Target, a CheC-like protein domain-containing protein: MTTEEIKDKRKEKWLEVIFMIEALGIEKDVVKNALETHIQKLESLKSVLVYEKKFGDIEKVENPMKGVKEAYSQVVEVKLFAKDMFTLVNIVLVYGPSAVEILGPDRKEIALDEVQNLANLLAGVVHQFAAAGAGGIIISPERK

Starting design, a 94-residue minibinder: SDEEYLLSILREALEEMAKAFLKFIAEVSQADSKEEIREILEDFLEELEDIASDAVQKLLKSKDKKQAAEIIAIPLNNYRYYKRAASRIAEALQ

Co-folded model of the target and the binder:
């Protein structure tokens, strides 16, 4: 994206955010491929415009949990525009960023129908957690 | 098949993690004190780690090391995600 396109989205009051997205695995290639695939899916959403991606180095993680002595981690910093608040909340739930920073706008009016849609999304979130395995990197599709 | 067995381990682990998380949400929503919230979080984190560790250990026994490594990433990432989510929720309620 160009500087002009970024300025246009700020004028349109799209939510400008930074995601930190992390992947873990026991092999470096698995981590790299999983993270790249995850970001490609995020980029494919019509209500999301990614304008910067910074992949960090793959780092070794000691003792990430009981019974696992080492793993590998990679983080990607993703700068994006989300069209509205519903989109932002949805991609946070689906893509599971480890950190979210909202750059702007400082204030945003939300129509009552959007607030209602957000409320309904949140009311259903319990079922989505049970079905999706919730957040993070989902490498294998579910069988049913 | 060997692949089907590995996927059944994964599916069970994901279901158990989600159930544990839903229980955590229900309990902290009814908690009366910061100490109770802390206890609920600690119990959840222990259960979560047990579920994830058991799944990873079973998957590590697979003879297909490449496939196992790809599948193992899922419980690792979900463990970290749930741990962060629960910790942030508990912090926000205090």
């Amino acid at each position: 994206m160009t500087t002009e396109e970024i300025k246009d989205k700020r004028k349109e009051k799209w939510l400008e955010v930074i995601f930190m997205i992390e992947a873990l695995g026991i092999e470096k290639d698995v981590v790299k491929n999983a993270l790249e695939t995850h970001i490609q899916k995020l980029e494919s959403l019509k209500s999301v415009l990614v304008y910067e991606k910074k992949f960090g180095d793959i780092e070794k993680v000691e003792n990430p949990m009981k019974g696992v002595k080492e793993a590998y981690s990679q983080v990607v910093e993703v700068k994006l525009f989300a069209k509205d608040m519903f989109t932002l909340v949805n991609i946070v739930l689906v893509y599971g960023p480890s950190a979210v920073e909202i750059l702007g706008p400082d204030r945003k009016e939300i129509a009552l129908d959007e607030v209602q849609n957000l409320a309904n999304l949140l009311a259903g979130v319990v079922h989505q957690f049970a079905a999706a395995g919730a957040g993070g990197i989902i490498i294998s599709p579910e069988r049913k | 098949s060997d692949e089907e067995y590995l996927l059944s381990i994964l599916r069970e682990a994901l279901e158990e993690m989600a159930k544990a998380f839903l229980k955590f949400i229900a309990e902290v929503s009814q908690a009366d004190s910061k100490e109770e919230i802390r206890e609920i979080l600690e119990d959840f984190l222990e259960e979560l780690e047990d579920i994830a560790s058991d799944a990873v250990q079973k998957l590590l026994k697979s003879k297909d090391k490449k496939q196992a490594a790809e599948i193992i990433a899922i419980p690792l990432n979900n463990y970290r995600y749930y741990k962060r989510a629960a910790s942030r929720i508990a912090e926000a309620l205090q």

The site combined a strand around target Leu24, a loop from Pro64 to Val68, a patch around Gly96 and Ser98, and a helix bearing Phe129. The binder's first helix lay against that target helix, its second followed the loop, and its third crossed the strand. No experiments were used here: the structures and the effects on binding were all computational predictions.

Step 1 made Asn78Thr and Arg80Met in the third helix, and predicted affinity rose. Asn78 had only grazed the target, whereas threonine rested on target Ala134. Met80 gave up arginine's salt bridge to target Glu22 but stayed against Leu24, a natural partner for a nonpolar chain. Either substitution could have supplied the gain, and both entered the working design.

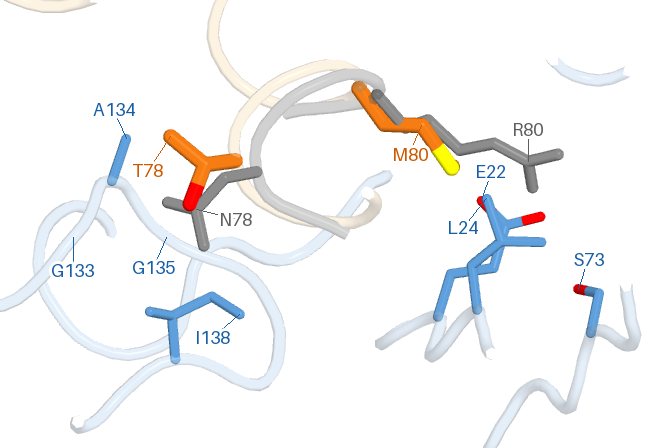
Arg80Met and Asn78Thr near target Glu22, Leu24 and Ala134, with old side chains gray, new ones orange and target residues blue. Dashes in these pictures mark polar contacts in a single prediction; only those that persist from model to model count as bonds in the text.

Step 2 combined Asp54Glu, Ala73Tyr and Ile74Glu, and predicted affinity was higher. Where Ala73 had scarcely reached the target, tyrosine spread across its Ala23, Leu24, Val30, Ala34 and Pro141, plausibly filling an underused hydrophobic patch. Position 74 exchanged packing on target Ile138 for contact with Ser140 and a salt bridge to Arg143. Position 54 had no lasting contact in either form. The pose also shifted, moving the first helix from target Val126, Ala130 and Gly133 toward Phe129, so the credit could not be divided. All three were kept.

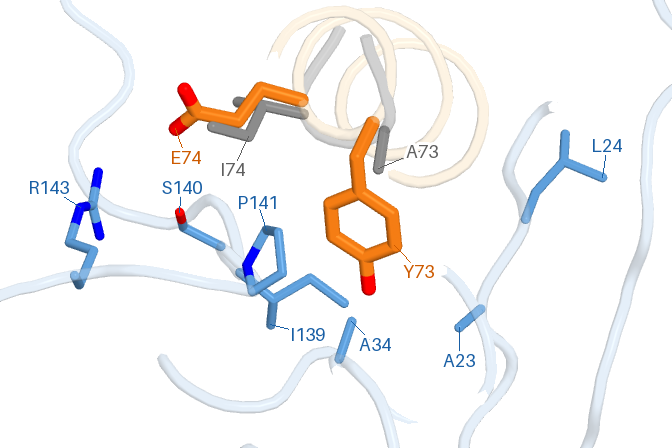
Ala73Tyr and Ile74Glu with target Ala23, Leu24, Ala34, Ser140 and Arg143.

In step 3, Glu15Asp and Phe21Leu were predicted to be tolerated. Both acids at position 15 merely brushed the target, and Leu21 lay on target Phe129 as phenylalanine had, suggesting that an aliphatic chain could serve there too. The working design was unchanged.

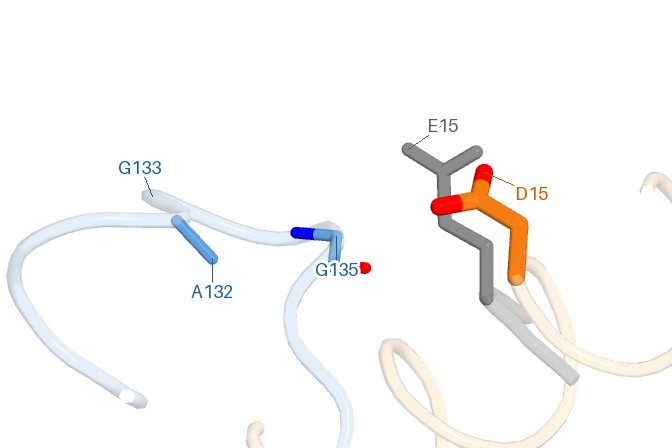
Glu15Asp beside target Ala132, Gly133 and Gly135.

Step 4 introduced Glu49Tyr, Glu70Arg and Asn77Ile, which together were predicted to be severely damaging. No reliable pose emerged, so only the old contacts could be read. Glu49 had lain against target Met65 and Lys66 and hydrogen-bonded to the Lys66 backbone, while Glu70 had only skimmed target Val30. Asn77 had hydrogen-bonded to the backbone of target Leu24, which an isoleucine side chain cannot do. Losing these polar anchors was a possible cause, and the set was dropped.

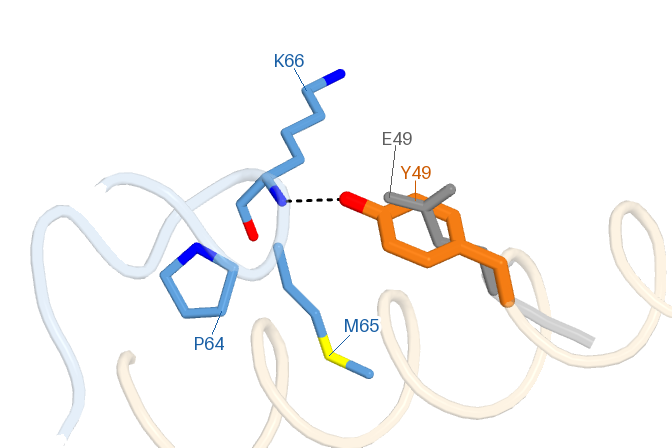
Glu49Tyr next to target Pro64, Met65 and Lys66.

With Leu22Gly and Ala55Gly in step 5, predicted affinity rose. Glycine at 22 gave up most of leucine's contact with target Phe129, and position 55 made no lasting contact before or after, so local packing did not explain the result. Elsewhere, binder Tyr81 gained packing on target Leu93, and binder Arg88 gained the Pro97 backbone and packing on Ser98. Glycine usually destabilizes helices, but these two may have let the binder settle differently. Both were carried forward.

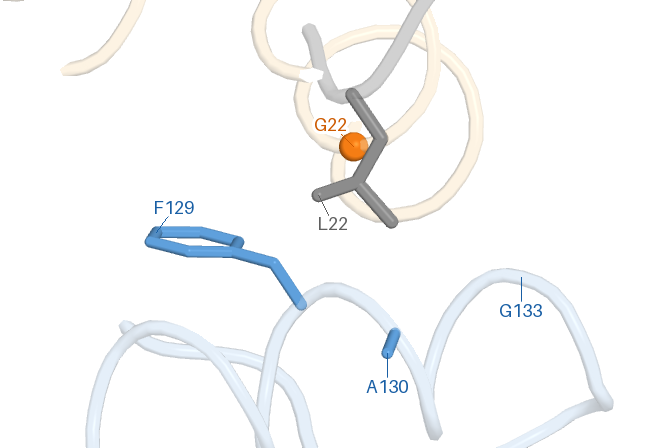
Leu22Gly facing target Phe129, Ala130 and Gly133.

Step 6, Tyr82Met with Arg84Glu, scored below the working design. Methionine lost the contact that Tyr82 had made with target Phe129. Glu84 still touched target Ser98, but lost arginine's salt bridge to Glu22 and hydrogen bond to the Gly96 backbone, and placed a negative charge near an acid. Binder Tyr81 also lost its packing and backbone hydrogen bond at target Leu93. Neither substitution was kept.

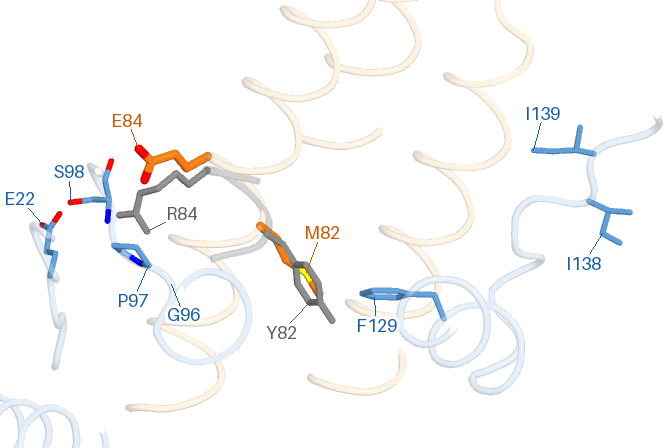
Arg84Glu and Tyr82Met with target Glu22, Gly96, Ser98 and Phe129.

Step 7 tried Lys19Arg, Ile25Leu and Ile40Val, and predicted affinity held level. Arg19 lay on target Ala132 and Gly133 just as lysine had, Leu25 newly reached target Phe129, and position 40 stayed out of the interface. Binder Arg88 lost its packing on target Ser98. These conservative exchanges brought no net benefit and were set aside.

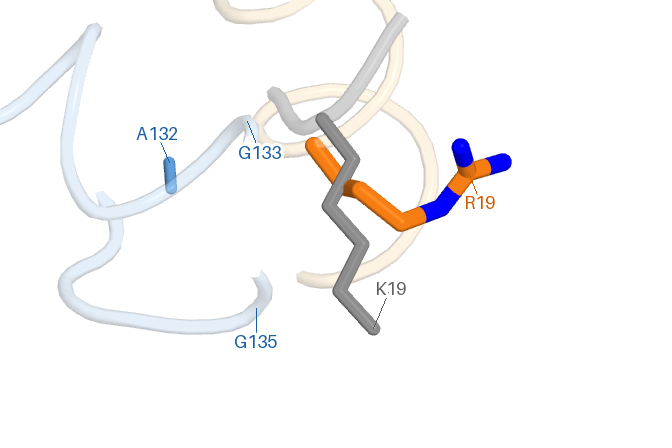
Lys19Arg against target Ala132, Gly133 and Gly135.

In step 8, Glu15Ser, Lys19Arg and Lys66Arg scored about even with the working design. Position 15 had no lasting contact either way, and Arg19 kept lysine's partners. The binder's new Arg66 formed salt bridges with target Glu27 and Asp29, which its lysine had not, while binder Arg88 again lost packing on target Ser98. Exposed ion pairs compete with water, which may explain why the added bridges did not advance the design.

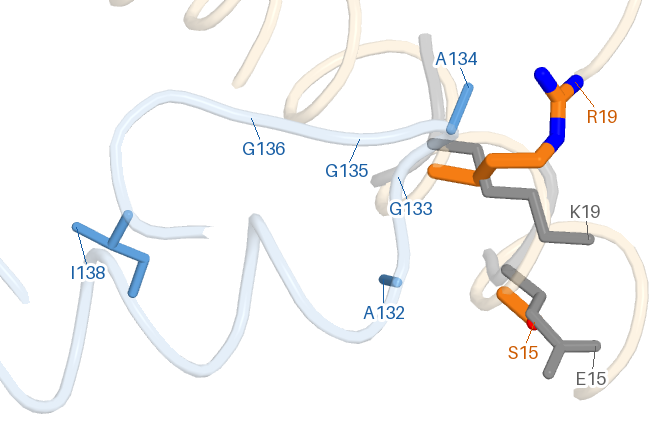
Lys19Arg and Glu15Ser near target Ala132, Gly133 and Gly135.

Step 9 used Glu15Ser and Lys19Arg alone, and the pair was predicted to be tolerated. Ser15 grazed target Ala132, and this time Arg19 made no lasting contact. Binder Tyr81 and Arg88 lost their packing on target Leu93 and Ser98, respectively. Those contacts, like the ones at position 19, therefore seemed to count for little. Nothing was carried forward.

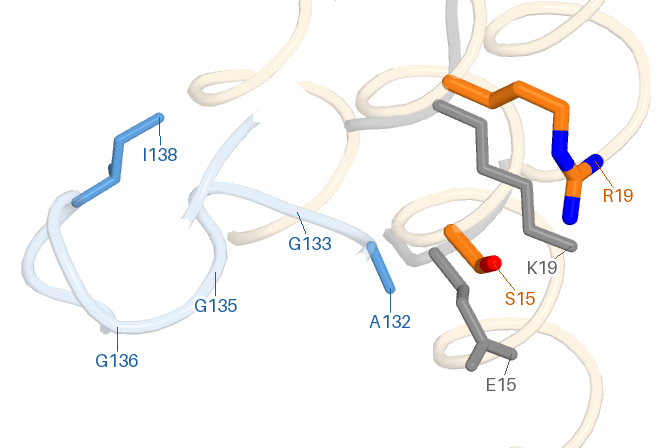
Lys19Arg and Glu15Ser alongside target Ala132, Gly133 and Ile138.

Ala18Thr and Lys19Arg, in step 10, left predicted affinity about the same. The larger threonine turned alanine's glancing contact with target Phe129 into packing, while Arg19 only skimmed target Ala132 and Gly133, and binder Tyr81 lost packing on target Leu93. More first-helix contact with Phe129 again brought no net gain, and the working design stood.

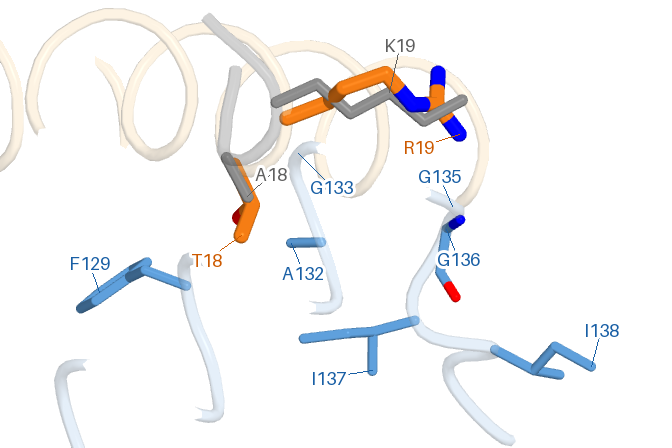
Ala18Thr and Lys19Arg with target Phe129, Ala132 and Gly133.

Step 11 made Gln57Glu, Ile72Asp and Arg88Lys, and predicted affinity fell sharply. Glu57 lost glutamine's contact with target Gly67. Asp72 stayed against target Ile26, putting a charge where two hydrophobic chains had met. Lys88 lost the hydrogen bonds that arginine, with its branched set of donors, had made to the target backbone at Pro97 and Ser98. Binder Asn77 gained target Ala23, but binder Ser53, Val56 and Ala69 lost contacts with target Lys66, Met65 and Ile26, respectively. The damage was too widespread to assign, and the set was discarded.

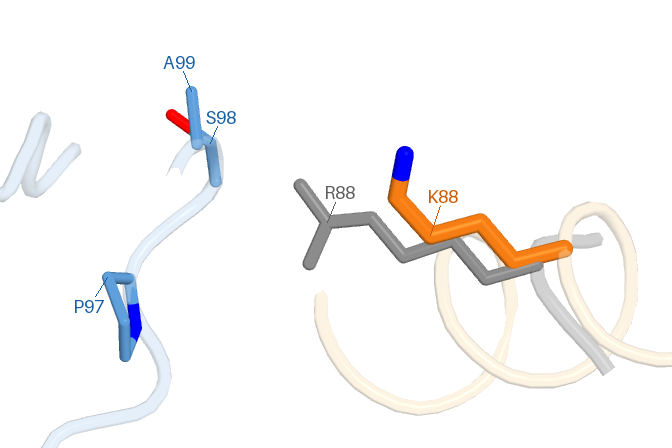
Arg88Lys beside target Pro97, Ser98 and Ala99.

In step 12, Lys19Arg with Tyr82Phe was predicted to be neutral. Arg19 only brushed target Ala132, and binder Arg88 lost packing on target Ser98. Phe82 preserved tyrosine's contact with target Phe129, unlike the earlier methionine, suggesting that the ring mattered more than the hydroxyl. The working design retained Lys19 and Tyr82.

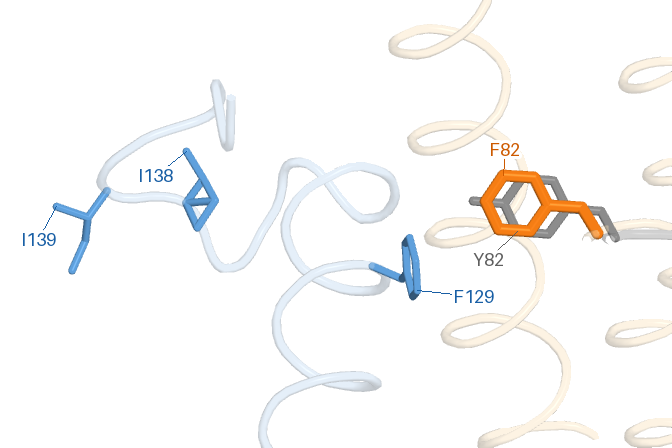
Tyr82Phe with target Phe129, Ile138 and Ile139.

Step 13 combined Asp50Val, Leu76Ile and Tyr82Ser, and predicted affinity was far lower. Valine removed the salt bridge from binder Asp50 to target Lys66. Ile76, branched closer to the backbone than leucine, kept target Leu24 and Met65 but missed Gly25. Ser82 did not reach target Phe129. Binder Glu49 also lost target Met65, and binder Tyr81 came away from target Leu93. Several parts of the interface seemed to weaken at once, and none of the substitutions was kept.

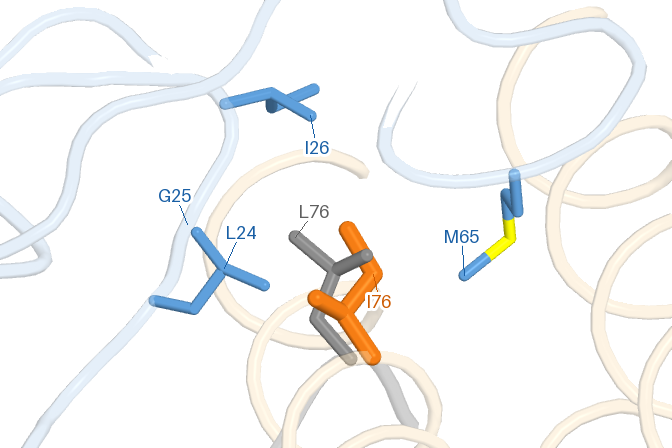
Leu76Ile among target Leu24, Gly25, Ile26 and Met65.

The step 14 substitutions, Tyr81Ser, Tyr82Gln and Arg88Asp, were predicted to be damaging. Tyr81 had packed on target Leu93, Gly96 and Ile139 and hydrogen-bonded to the Leu93 backbone. Tyr82 had met target Phe129, and Arg88 had held the target backbone at Pro97 and Ser98. None of the smaller polar replacements kept a lasting contact, which probably accounted for the decline. They were dropped.

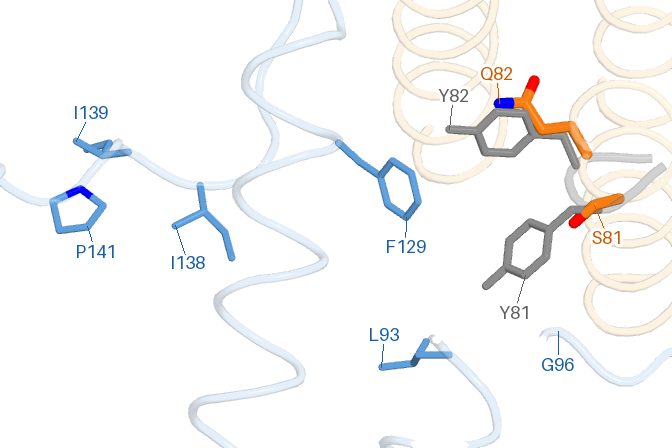
Tyr81Ser and Tyr82Gln near target Leu93, Gly96, Phe129 and Ile139.

With Glu49Lys, Ala69Arg and Tyr79Phe, step 15 scored far below the working design. Lys49 kept target Met65 but lost both the packing and the backbone hydrogen bond at target Lys66, whose charge it now shared. Arg69 gained a salt bridge to target Glu27 but lost alanine's close fit on Ile26. Phe79 stayed on target Met65 as tyrosine had, making positions 49 and 69 the likelier causes. The set was not adopted.

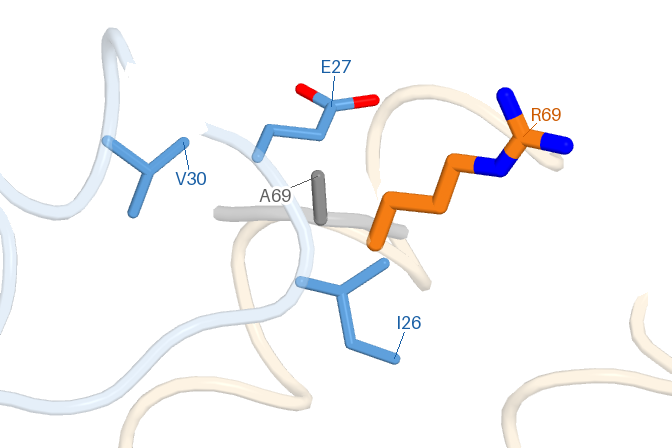
Ala69Arg next to target Ile26, Glu27 and Val30.

Step 16 paired Tyr73Arg with Arg88Gln, and predicted affinity fell steeply. Arg73 reached target Val30 and Ala34 but not Ala23 or Leu24, bringing a charge to a nonpolar patch that the ring had covered. Gln88 only grazed target Ser98 and lost arginine's backbone hydrogen bonds. Binder Tyr81 also let go of target Leu93. Both substitutions may have contributed, and neither was kept.

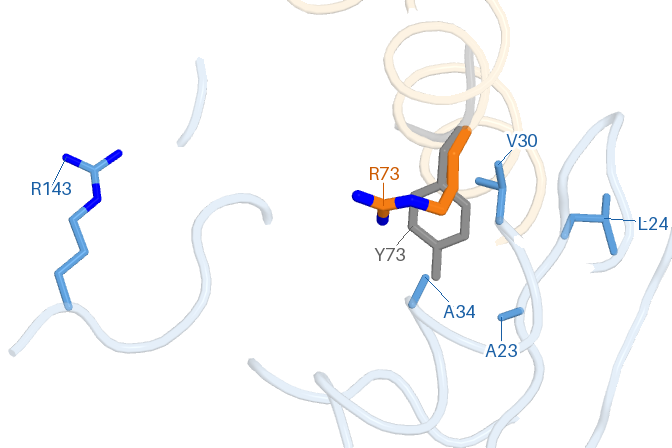
Tyr73Arg with target Ala23, Leu24, Val30 and Ala34.

In step 17, Glu70Leu and Tyr79Gly were predicted to be strongly damaging. Leu70 packed on target Val30, which glutamate had only skimmed, but Gly79 had no side chain to cover target Met65. Binder Ser53 lost its hydrogen bond to the target Lys66 backbone, and binder Tyr81 and Arg88 lost packing. Since phenylalanine had preserved the Met65 contact, removing the ring was a plausible cause, though it was not isolated. The pair was discarded.

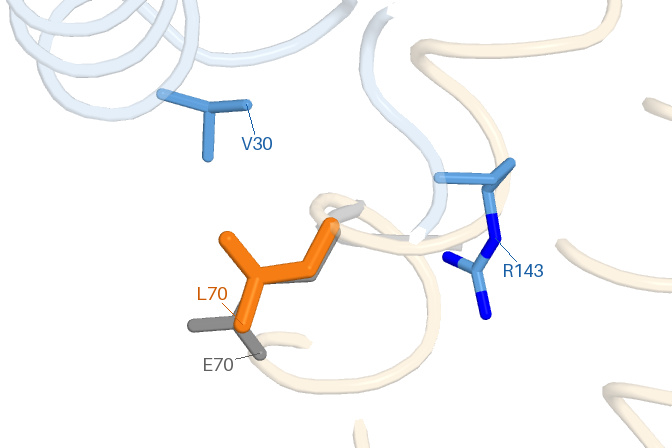
Glu70Leu near target Val30 and Arg143.

The best design was the one from step 5, carrying Leu22Gly, Asp54Glu, Ala55Gly, Ala73Tyr, Ile74Glu, Asn78Thr and Arg80Met. Its predicted affinity was far higher than the starting design's, and its interface was modelled with confidence.

Final design: SDEEYLLSILREALEEMAKAFGKFIAEVSQADSKEEIREILEDFLEELEDIASEGVQKLLKSKDKKQAAEIIYEPLNTYMYYKRAASRIAEALQ

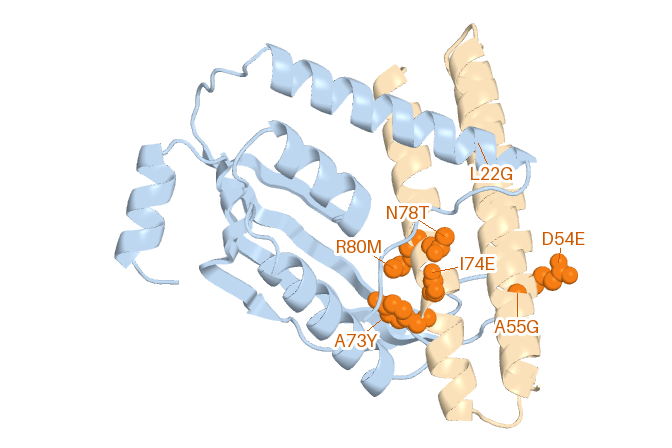
The whole final complex, with the target pale blue, the binder pale orange and side chains that differ from the start as orange spheres.

Although every step changed several residues, the predictions as a whole favored a largely hydrophobic third helix. It had a broad ring at binder position 73 over target Ala23, Leu24, Val30 and Ala34, Leu76 and Met80 on target Leu24, and a small Ala69 and nonpolar Ile72 on target Ile26. Aromatic residues at binder 79, 81 and 82 met target Met65, Leu93 and Phe129, respectively.

Around this core, the predictions favored polar anchors: binder Glu49, Asp50 and Ser53 at target Lys66, binder Asn77 on the target Leu24 backbone, binder Arg84 at target Glu22 and Gly96, and binder Arg88 on the target backbone at Pro97 and Ser98. The first helix accepted more variation, and added salt bridges did not reliably help. Predicted affinity was lower in designs that put charge against the hydrophobic patches, reversed the charge at 49 or 84, shortened Arg88, or stripped the rings from the third helix.